Mutating a nanobody against a NUDIX domain protein

A loop tyrosine is the only aromatic residue at this site on a NUDIX domain-containing protein from Hyphomicrobiales. The site also offers small strand residues, a loop proline and a largely acidic helical patch.

Target sequence: MKTRIAGRKVVYSGYVTVSKNNILTGDREIEREIVDQADAAAILPFDPERKVATLVRLLRAPVLLRGLQEELLEAPAGVIDPGEGAAEAARRELLEETGLTPNRVEHVATVWSTPGVSTERVALYLATYSPDSRNGEGGGLDGENENITVVELPLATLADSRRILDMKTLTLVLAMRLRRPELFGAEAGTSNSTEG

Starting nanobody (VHH): QVQLVESGGGLVQAGGSLRLSCAASGFTLSIVNTYWYRQAPGKEREWVAAIRKRGGRTEYADSVKGRFTISRDNAKNTVYLQMNSLKPEDTAVYYCYVAAPSQYWGQGTQVTVSA

Computed backbone of the complex, before any changes:
């Protein structure tokens, strides 16, 4: 017998939808709560000449609720619209949040973000930009993107994993380090001078 | 609990106008992106217009630019699509769609444009 969802009851519908689901697996029936979320795309743009990346800093209500911090430093990201490709969504979100139109976009992986409770998958991208790639201010011309700040940081700063506490962003930083180690190599010498 | 209810569809002659409404209950439209999609008989559903959360940036498909205007009334928790200079090829069922972390579709409203 195939494992399948045999019953589903929506128990909350608001900003997110939560359902209780009966799952048949072999001779067993188990119940799981699932948060139904659309798929998303995330994109970390970097400038290989200047060895910087552009990220956003924004308020995250669940992080605030925990009381340890309020904002996270993240790769630009957003929900993939119906009929939109993931790379197309990534480019759109990058432009909307930072004003950047990237030169090249490279798929890294498509992964489950929180598979213990959520249906969300996130398509992860790296992208390159140059100083002439900026086509706007970010956040849209009429946008009230409260608590979103565009931040350009040295790649060496991103290599300090204590600064990146968002999983999709950390994955992209690590993927960049794996694929382009030469962009981080000069900073190994500077780590020997950290007493300054 | 979350509902999107479209209204304002109908029959109109080419060159005419209609105003569609999408009234939301169960959440606030100003904190989500809201979209209009349409589906003509025998065709795939296609994007028409979007209004983004908070700042209200608007975007349009090329086929409707300059003729359609999307807007939001936060006090009424309603998004509108003003459709001017209608053409027979605009004939379709029009759907309201919200892309929060969860996805919600309305039931649709028929727009028919006669030659």
């Amino acid at each position: 017998m195939k494992t399948r969802i045999a019953g589903r009851k929506v128990v909350y519908s608001g900003y997110v939808t939560v359902s209780k689901n009966n799952i048949l697996t072999g001779d067993r029936e188990i119940e799981r709560e699932i948060v139904d979320q659309a798929d998303a795309a995330a994109i970390l743009p970097f400038d290989p000449e200047r060895k910087v990346a552009t990220l956003v800093r924004l308020l995250r209500a669940p992080v605030l609720l925990r009381g340890l911090q309020e904002e996270l430093l993240e790769a630009p990201a957003g929900v993939i619209d119906p009929g939109e490709g993931a790379a197309e969504a990534a480019r759109r979100e990058l432009l909307e949040e930072t004003g950047l139109t990237p030169n090249r976009v490279e798929h890294v992986a498509t992964v489950w973000s929180t598979p213990g409770v959520s249906t969300e998958r996130v398509a992860l991208y790296l992208a390159t930009y140059s100083p002439d790639s900026r086509n706007g201010e970010g956040g849209g011309l009429d946008g009230e993107n409260e608590n979103i700040t565009v931040v350009e940081l040295p790649l060496a700063t991103l290599a300090d994993s204590r600064r990146i506490l968002d999983m999709k962003t950390l994955t992209l930083v690590l993927a960049m380090r794996l694929r382009r180690p030469e962009l981080f190599g000069a900073e190994a010498g500077t780590s020997n001078s950290t007493e300054g | 609990q979350v509902q999107l209810v479209e209204s304002g569809g109908g029959l109109v002659q080419a060159g005419g106008s209609l105003r569609l409404s999408c009234a939301a209950s169960g959440f606030t439209l100003s904190i989500v992106n809201t979209y209009w999609y349409r589906q003509a008989p025998g065709k795939e559903r296609e994007w028409v217009a979007a209004i983004r959360k908070r700042g209200g940036r608007t975007e349009y498909a090329d086929s409707v630019k300059g003729r359609f205007t999307i807007s939001r009334d936060n006090a009424k928790n309603t998004v509108y699509l003003q459709m001017n200079s209608l053409k027979p090829e605009d004939t379709a069922v029009y759907y309201c769609y919200v892309a929060a972390p969860s996805q919600y579709w309305g039931q649709g409203t028929q727009v028919t444009v006669s030659a």

Every structure and binding effect described here was predicted by computation, not measured. Residues are numbered sequentially along each chain, without an antibody scheme. Each trial mutated the best binder so far, called the reference.

1. R52K and S102T were made together. In CDR2, Arg52 formed a salt bridge with target Glu96 and lay against Arg92. In CDR3, Ser102 touched target Val16 and hydrogen-bonded to the backbone of Thr17 and Asp36. Placed in the reference, the pair left predicted binding about where it was and was not kept. Lys52 paired with target Asp81 instead, while Thr102 added hydrogen bonds to target Tyr15 and Thr17, for no net benefit.

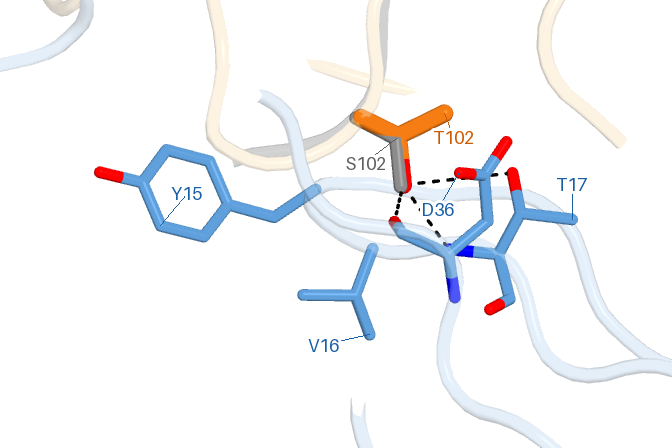
S102T beside target Tyr15, Val16, Thr17 and Asp36, with the old side chain gray, the new one orange and the target blue. In every panel, a dashed line is a polar contact in that particular model; a bond that most other predictions lack is treated as absent in the text.

2. Q103H replaced a CDR3 glutamine resting on target Ala38. Introducing it lowered predicted affinity. The variant could not be placed reliably on the target, so contacts offered no explanation.

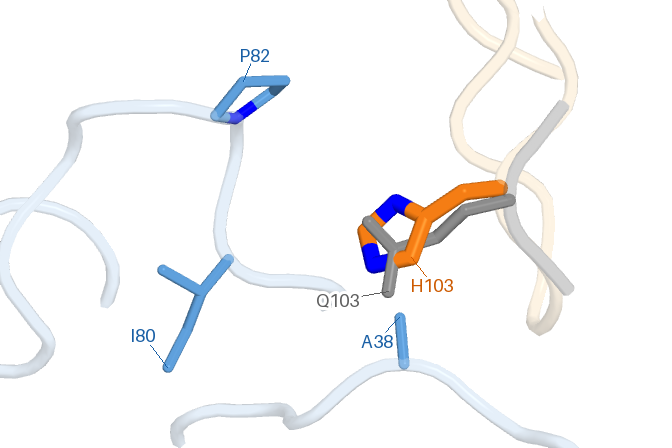
Q103H with target Ala38, Ile80 and Pro82.

3. S102I changed the serine that met target Val16, Thr17 and Asp36. Once it was made, the binder was expected to grip more loosely than the reference. No dependable binding geometry emerged. Since threonine had been tolerated alongside R52K, isoleucine may have been too bulky so near the target backbone.

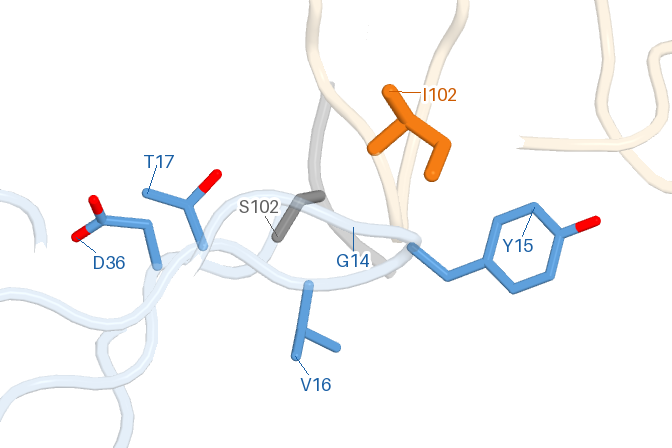
S102I with target Gly14 through Thr17 and Asp36.

4. R54Y altered a CDR2 arginine with no consistent partner. Relative to the reference, predicted affinity was essentially unchanged, so arginine stayed. Tyr54 hydrogen-bonded to target Asn147 and binder Ile31 reached target Tyr15, showing that extra contacts need not improve a design.

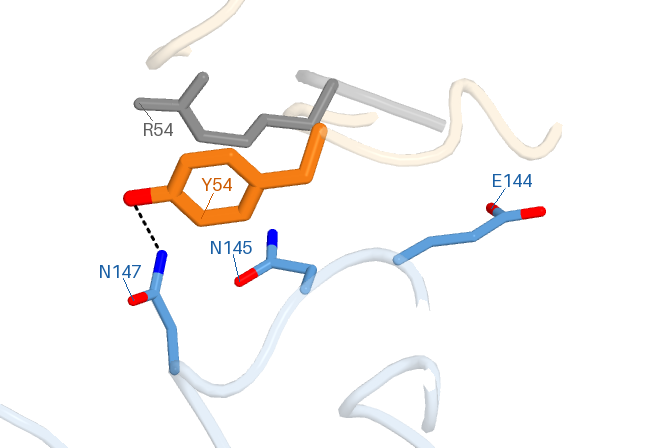
R54Y near target Glu144, Asn145 and Asn147.

5. A100I enlarged the CDR3 alanine lying against target Tyr15. With this mutation, the nanobody was predicted to bind worse. Its placement was uncertain, but the space beside the ring plausibly suited only a small side chain.

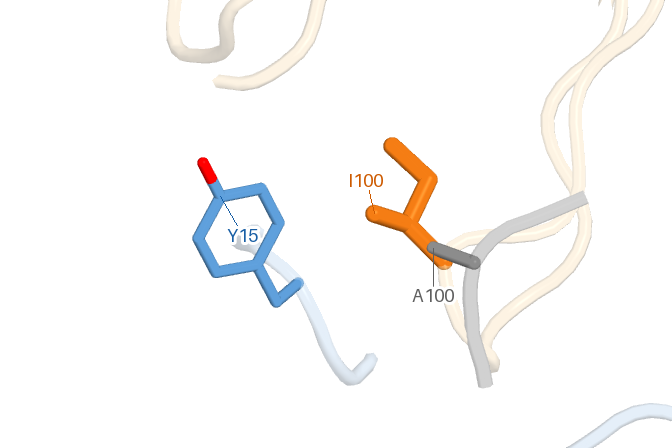
A100I beside target Tyr15.

6. R52W and R54H put rings in place of Arg52, the partner of target Glu96, and the unengaged Arg54. In the reference, they shifted predicted binding unfavorably, and the complex was poorly defined. Losing positive charge near an acidic surface may have hurt, though neither mutation was tested alone.

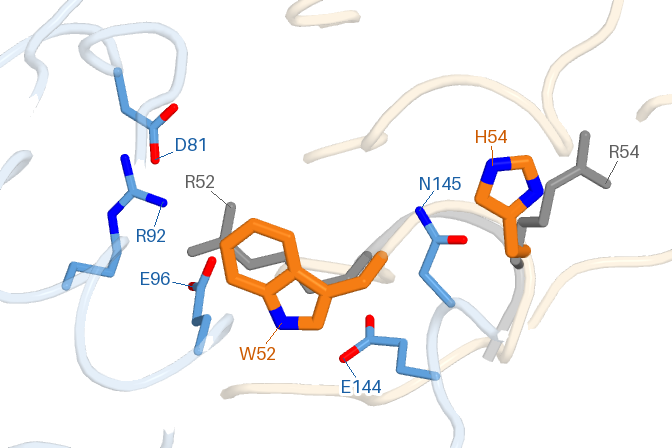
R52W and R54H with target Asp81, Arg92, Glu96, Glu144 and Asn145.

7. S102G, Q103K and Y104N rewrote a stretch of CDR3. Ser102 and Gln103 touched target Val16 and Ala38 respectively, while Tyr104 hydrogen-bonded to target Thr17 and the Gly14 backbone. Introducing all three reduced computed affinity. Without a trustworthy structure, the loss could not be traced to any one contact.

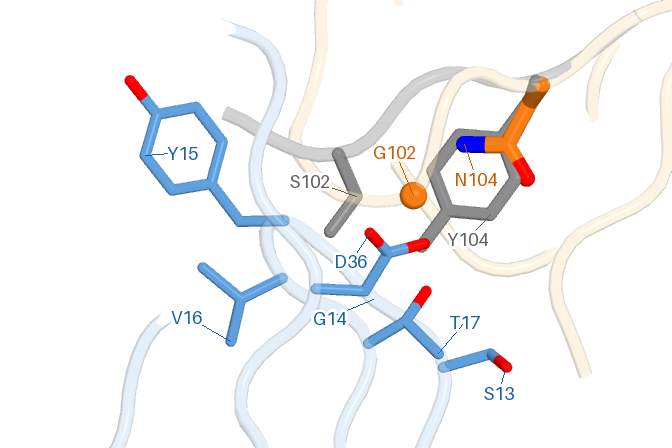
S102G and Y104N, overlaid on the earlier design's pose, with target Ser13 through Thr17 and Asp36.

8. R52K was combined with P101T. Arg52 paired with target Glu96, and Pro101 in CDR3 nestled against target Tyr15, Val16 and Gln37, with a backbone hydrogen bond to Ala38. Once both were made, the modelled grip was looser, with no clear binding orientation. Lys52 had been tolerated in trial 1, so suspicion fell on losing the proline, whose rigid ring probably shaped the loop.

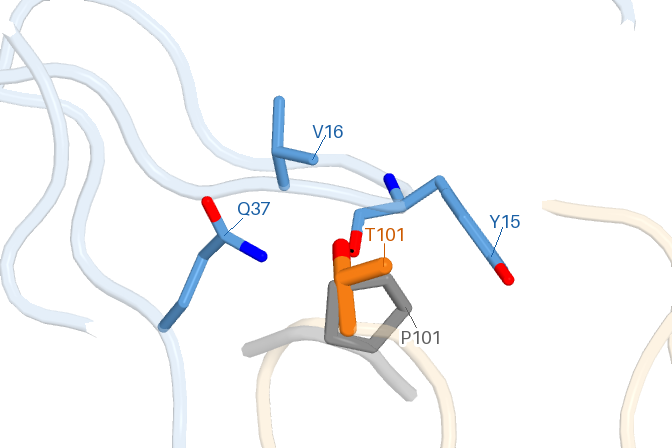
P101T with target Tyr15, Val16 and Gln37.

9. Y35M replaced a CDR1 tyrosine that touched and hydrogen-bonded to target Asp81. Relative to the reference, still the starting design, predicted affinity rose, and this became the new reference. Met35 touched Asp81 without the hydrogen bond, and binder Tyr104 gained one to target Ser13. A slimmer, flexible side chain may have let the binder settle better.

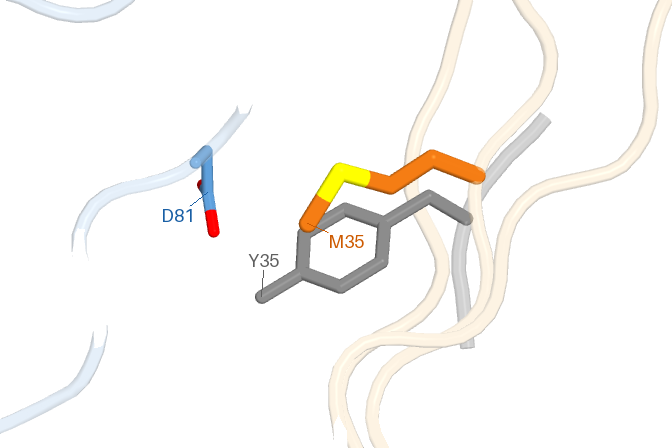
Y35M beside target Asp81.

10. M35L and R52N changed two neighbors of target Asp81: Met35 leaned on it, and Arg52 now formed a salt bridge with it. With these mutations, the nanobody was expected to bind worse. Leu35 kept the contact, but Asn52 found no lasting partner, making the lost salt bridge the likelier cause.

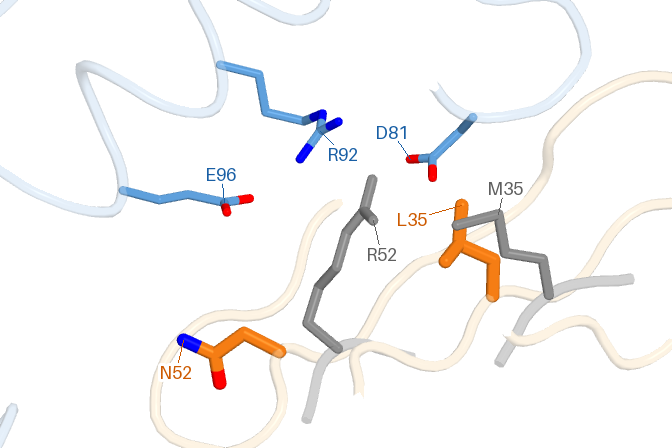
R52N and M35L with target Asp81, Arg92 and Glu96.

11. Y97M and S102A both lay in CDR3. Tyr97 rested on target Pro82, and Ser102 still bonded to the target backbone at Thr17 and Asp36. Placed in the reference, they shifted predicted binding favorably and were carried forward. Met97 stayed on Pro82. Ala102 gave up the serine's hydrogen bonds but touched target Val16 and made a backbone bond with Tyr15. Some contacts elsewhere lapsed, while binder Arg54 reached target Glu146 and Ile148. A small repositioning may explain the gain, which belonged to the pair.

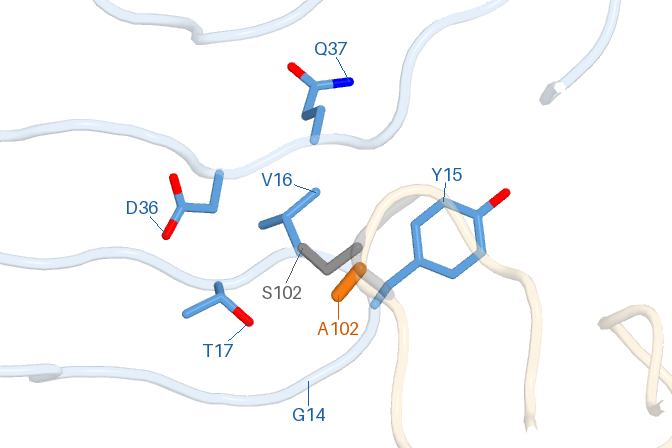
S102A with target Gly14 through Thr17, Asp36 and Gln37.

12. N33D, G55R and Q103H spanned all three CDRs. Asn33 had no regular partner, Gly55 grazed target Asp142, and Gln103 touched target Ala38 and Pro82. Introducing them raised predicted affinity, giving a new reference. Arg55 formed a salt bridge with Asp142, and His103 extended the packing to target Val79, although Asp33 sat near the like charges of target Asp81 and Glu93. Q103H alone had hurt in trial 2, so either its surroundings now suited it or its companions outweighed its cost.

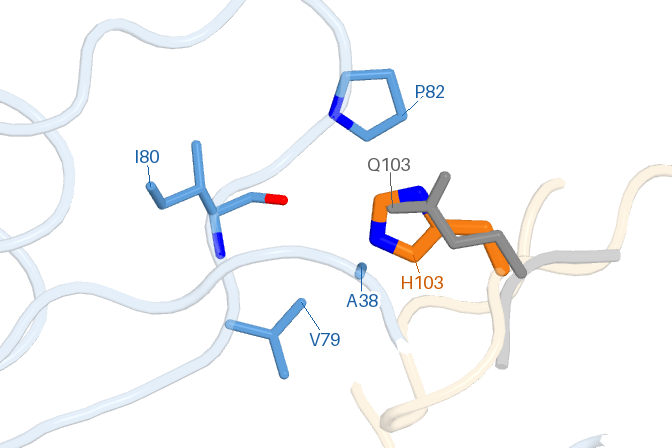
Q103H with target Ala38, Val79, Ile80 and Pro82.

13. R55T, R57Y and Y104M came next. Arg55 paired with target Asp142, Arg57 brushed target Leu95 and Glu96, and Tyr104 lay over target Ser13 and Gly14, hydrogen-bonding to Gly14 and Thr17. Once they were made, the predicted grip was looser than the reference's. Thr55 and Met104 only skimmed the target, and Tyr57 made no lasting contact. New salt bridges from binder Asp33 and Arg54 apparently failed to offset the lost bonds.

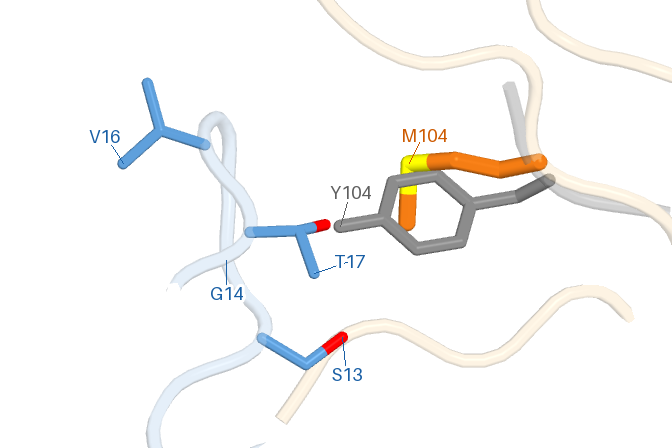
Y104M with target Ser13, Gly14, Val16 and Thr17.

14. I31V and Y104G shortened Ile31, which touched target Tyr15 from CDR1, and removed the side chain bonded to target Gly14 and Thr17. Relative to the reference, predicted affinity fell sharply. Neither new residue held a contact, and binder His103 lost target Val79. Both mutations stripped packing from the same target loop, and glycine may also have loosened CDR3.

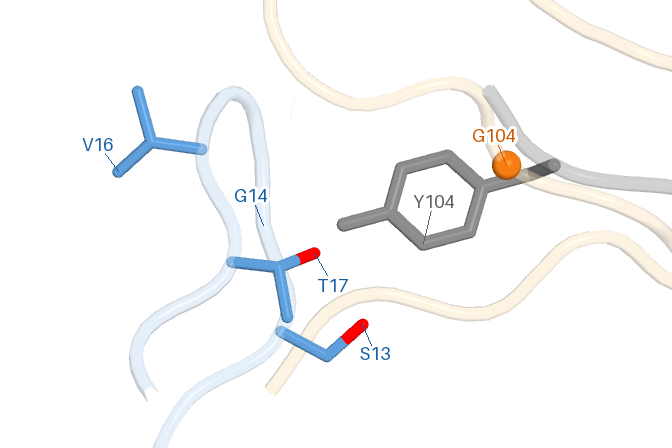
Y104G with target Ser13, Gly14, Val16 and Thr17.

15. T34S and Y104K changed a CDR1 threonine with no stable contact and the tyrosine facing target Ser13, Gly14 and Thr17. With both made, the nanobody was predicted to bind better, and they were kept. Ser34 remained unengaged. Lys104 hydrogen-bonded to all three target residues and lay against Tyr15, though binder Val32 and Ala102 lost contacts there. Its amine probably served as a hydrogen-bond donor in place of the tyrosine hydroxyl, but an indirect contribution from Ser34 could not be excluded.

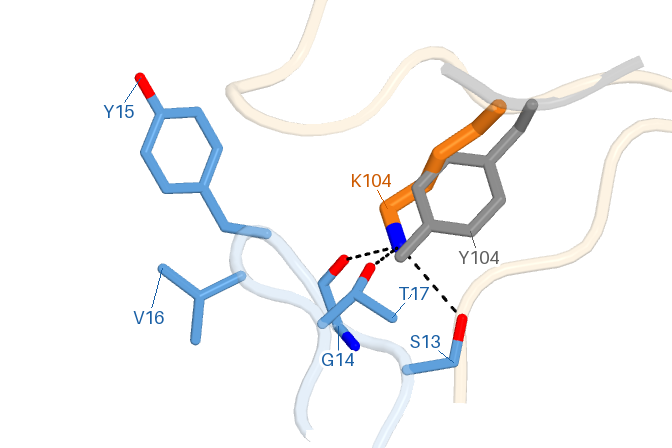
Y104K with target Ser13 through Thr17.

The best design carried N33D, T34S, Y35M, G55R, Y97M, S102A, Q103H and Y104K. It was predicted to bind far better than the start, with a confidently modelled interface.

Final sequence: QVQLVESGGGLVQAGGSLRLSCAASGFTLSIVDSMWYRQAPGKEREWVAAIRKRRGRTEYADSVKGRFTISRDNAKNTVYLQMNSLKPEDTAVYYCMVAAPAHKWGQGTQVTVSA

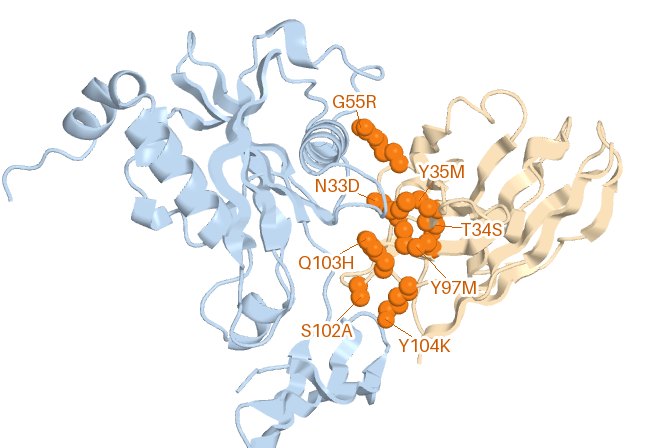
The whole final complex, with the target pale blue, the binder pale orange and side chains that differ from the start as orange spheres.

Overall, the predictions favored a binder that surrounded target Tyr15 with Ile31, a small Ala100 and a rigid Pro101, plus a long hydrogen-bond donor at 104 reaching target Ser13, Gly14 and Thr17. Binder position 102 suited a small residue and did not need a hydroxyl. Methionines at 35 and 97 covered target Asp81 and Pro82, joined by His103, which was favored only in combination. Arginines at 52, 54 and 55 complemented target Asp81, Glu96, Glu97 and Asp142. The predictions argued against bulk at 100 or 102 and, on the less certain evidence of combined mutations, against replacing Pro101, removing the charge at 52 or 55, or putting a short or nonpolar residue at 104.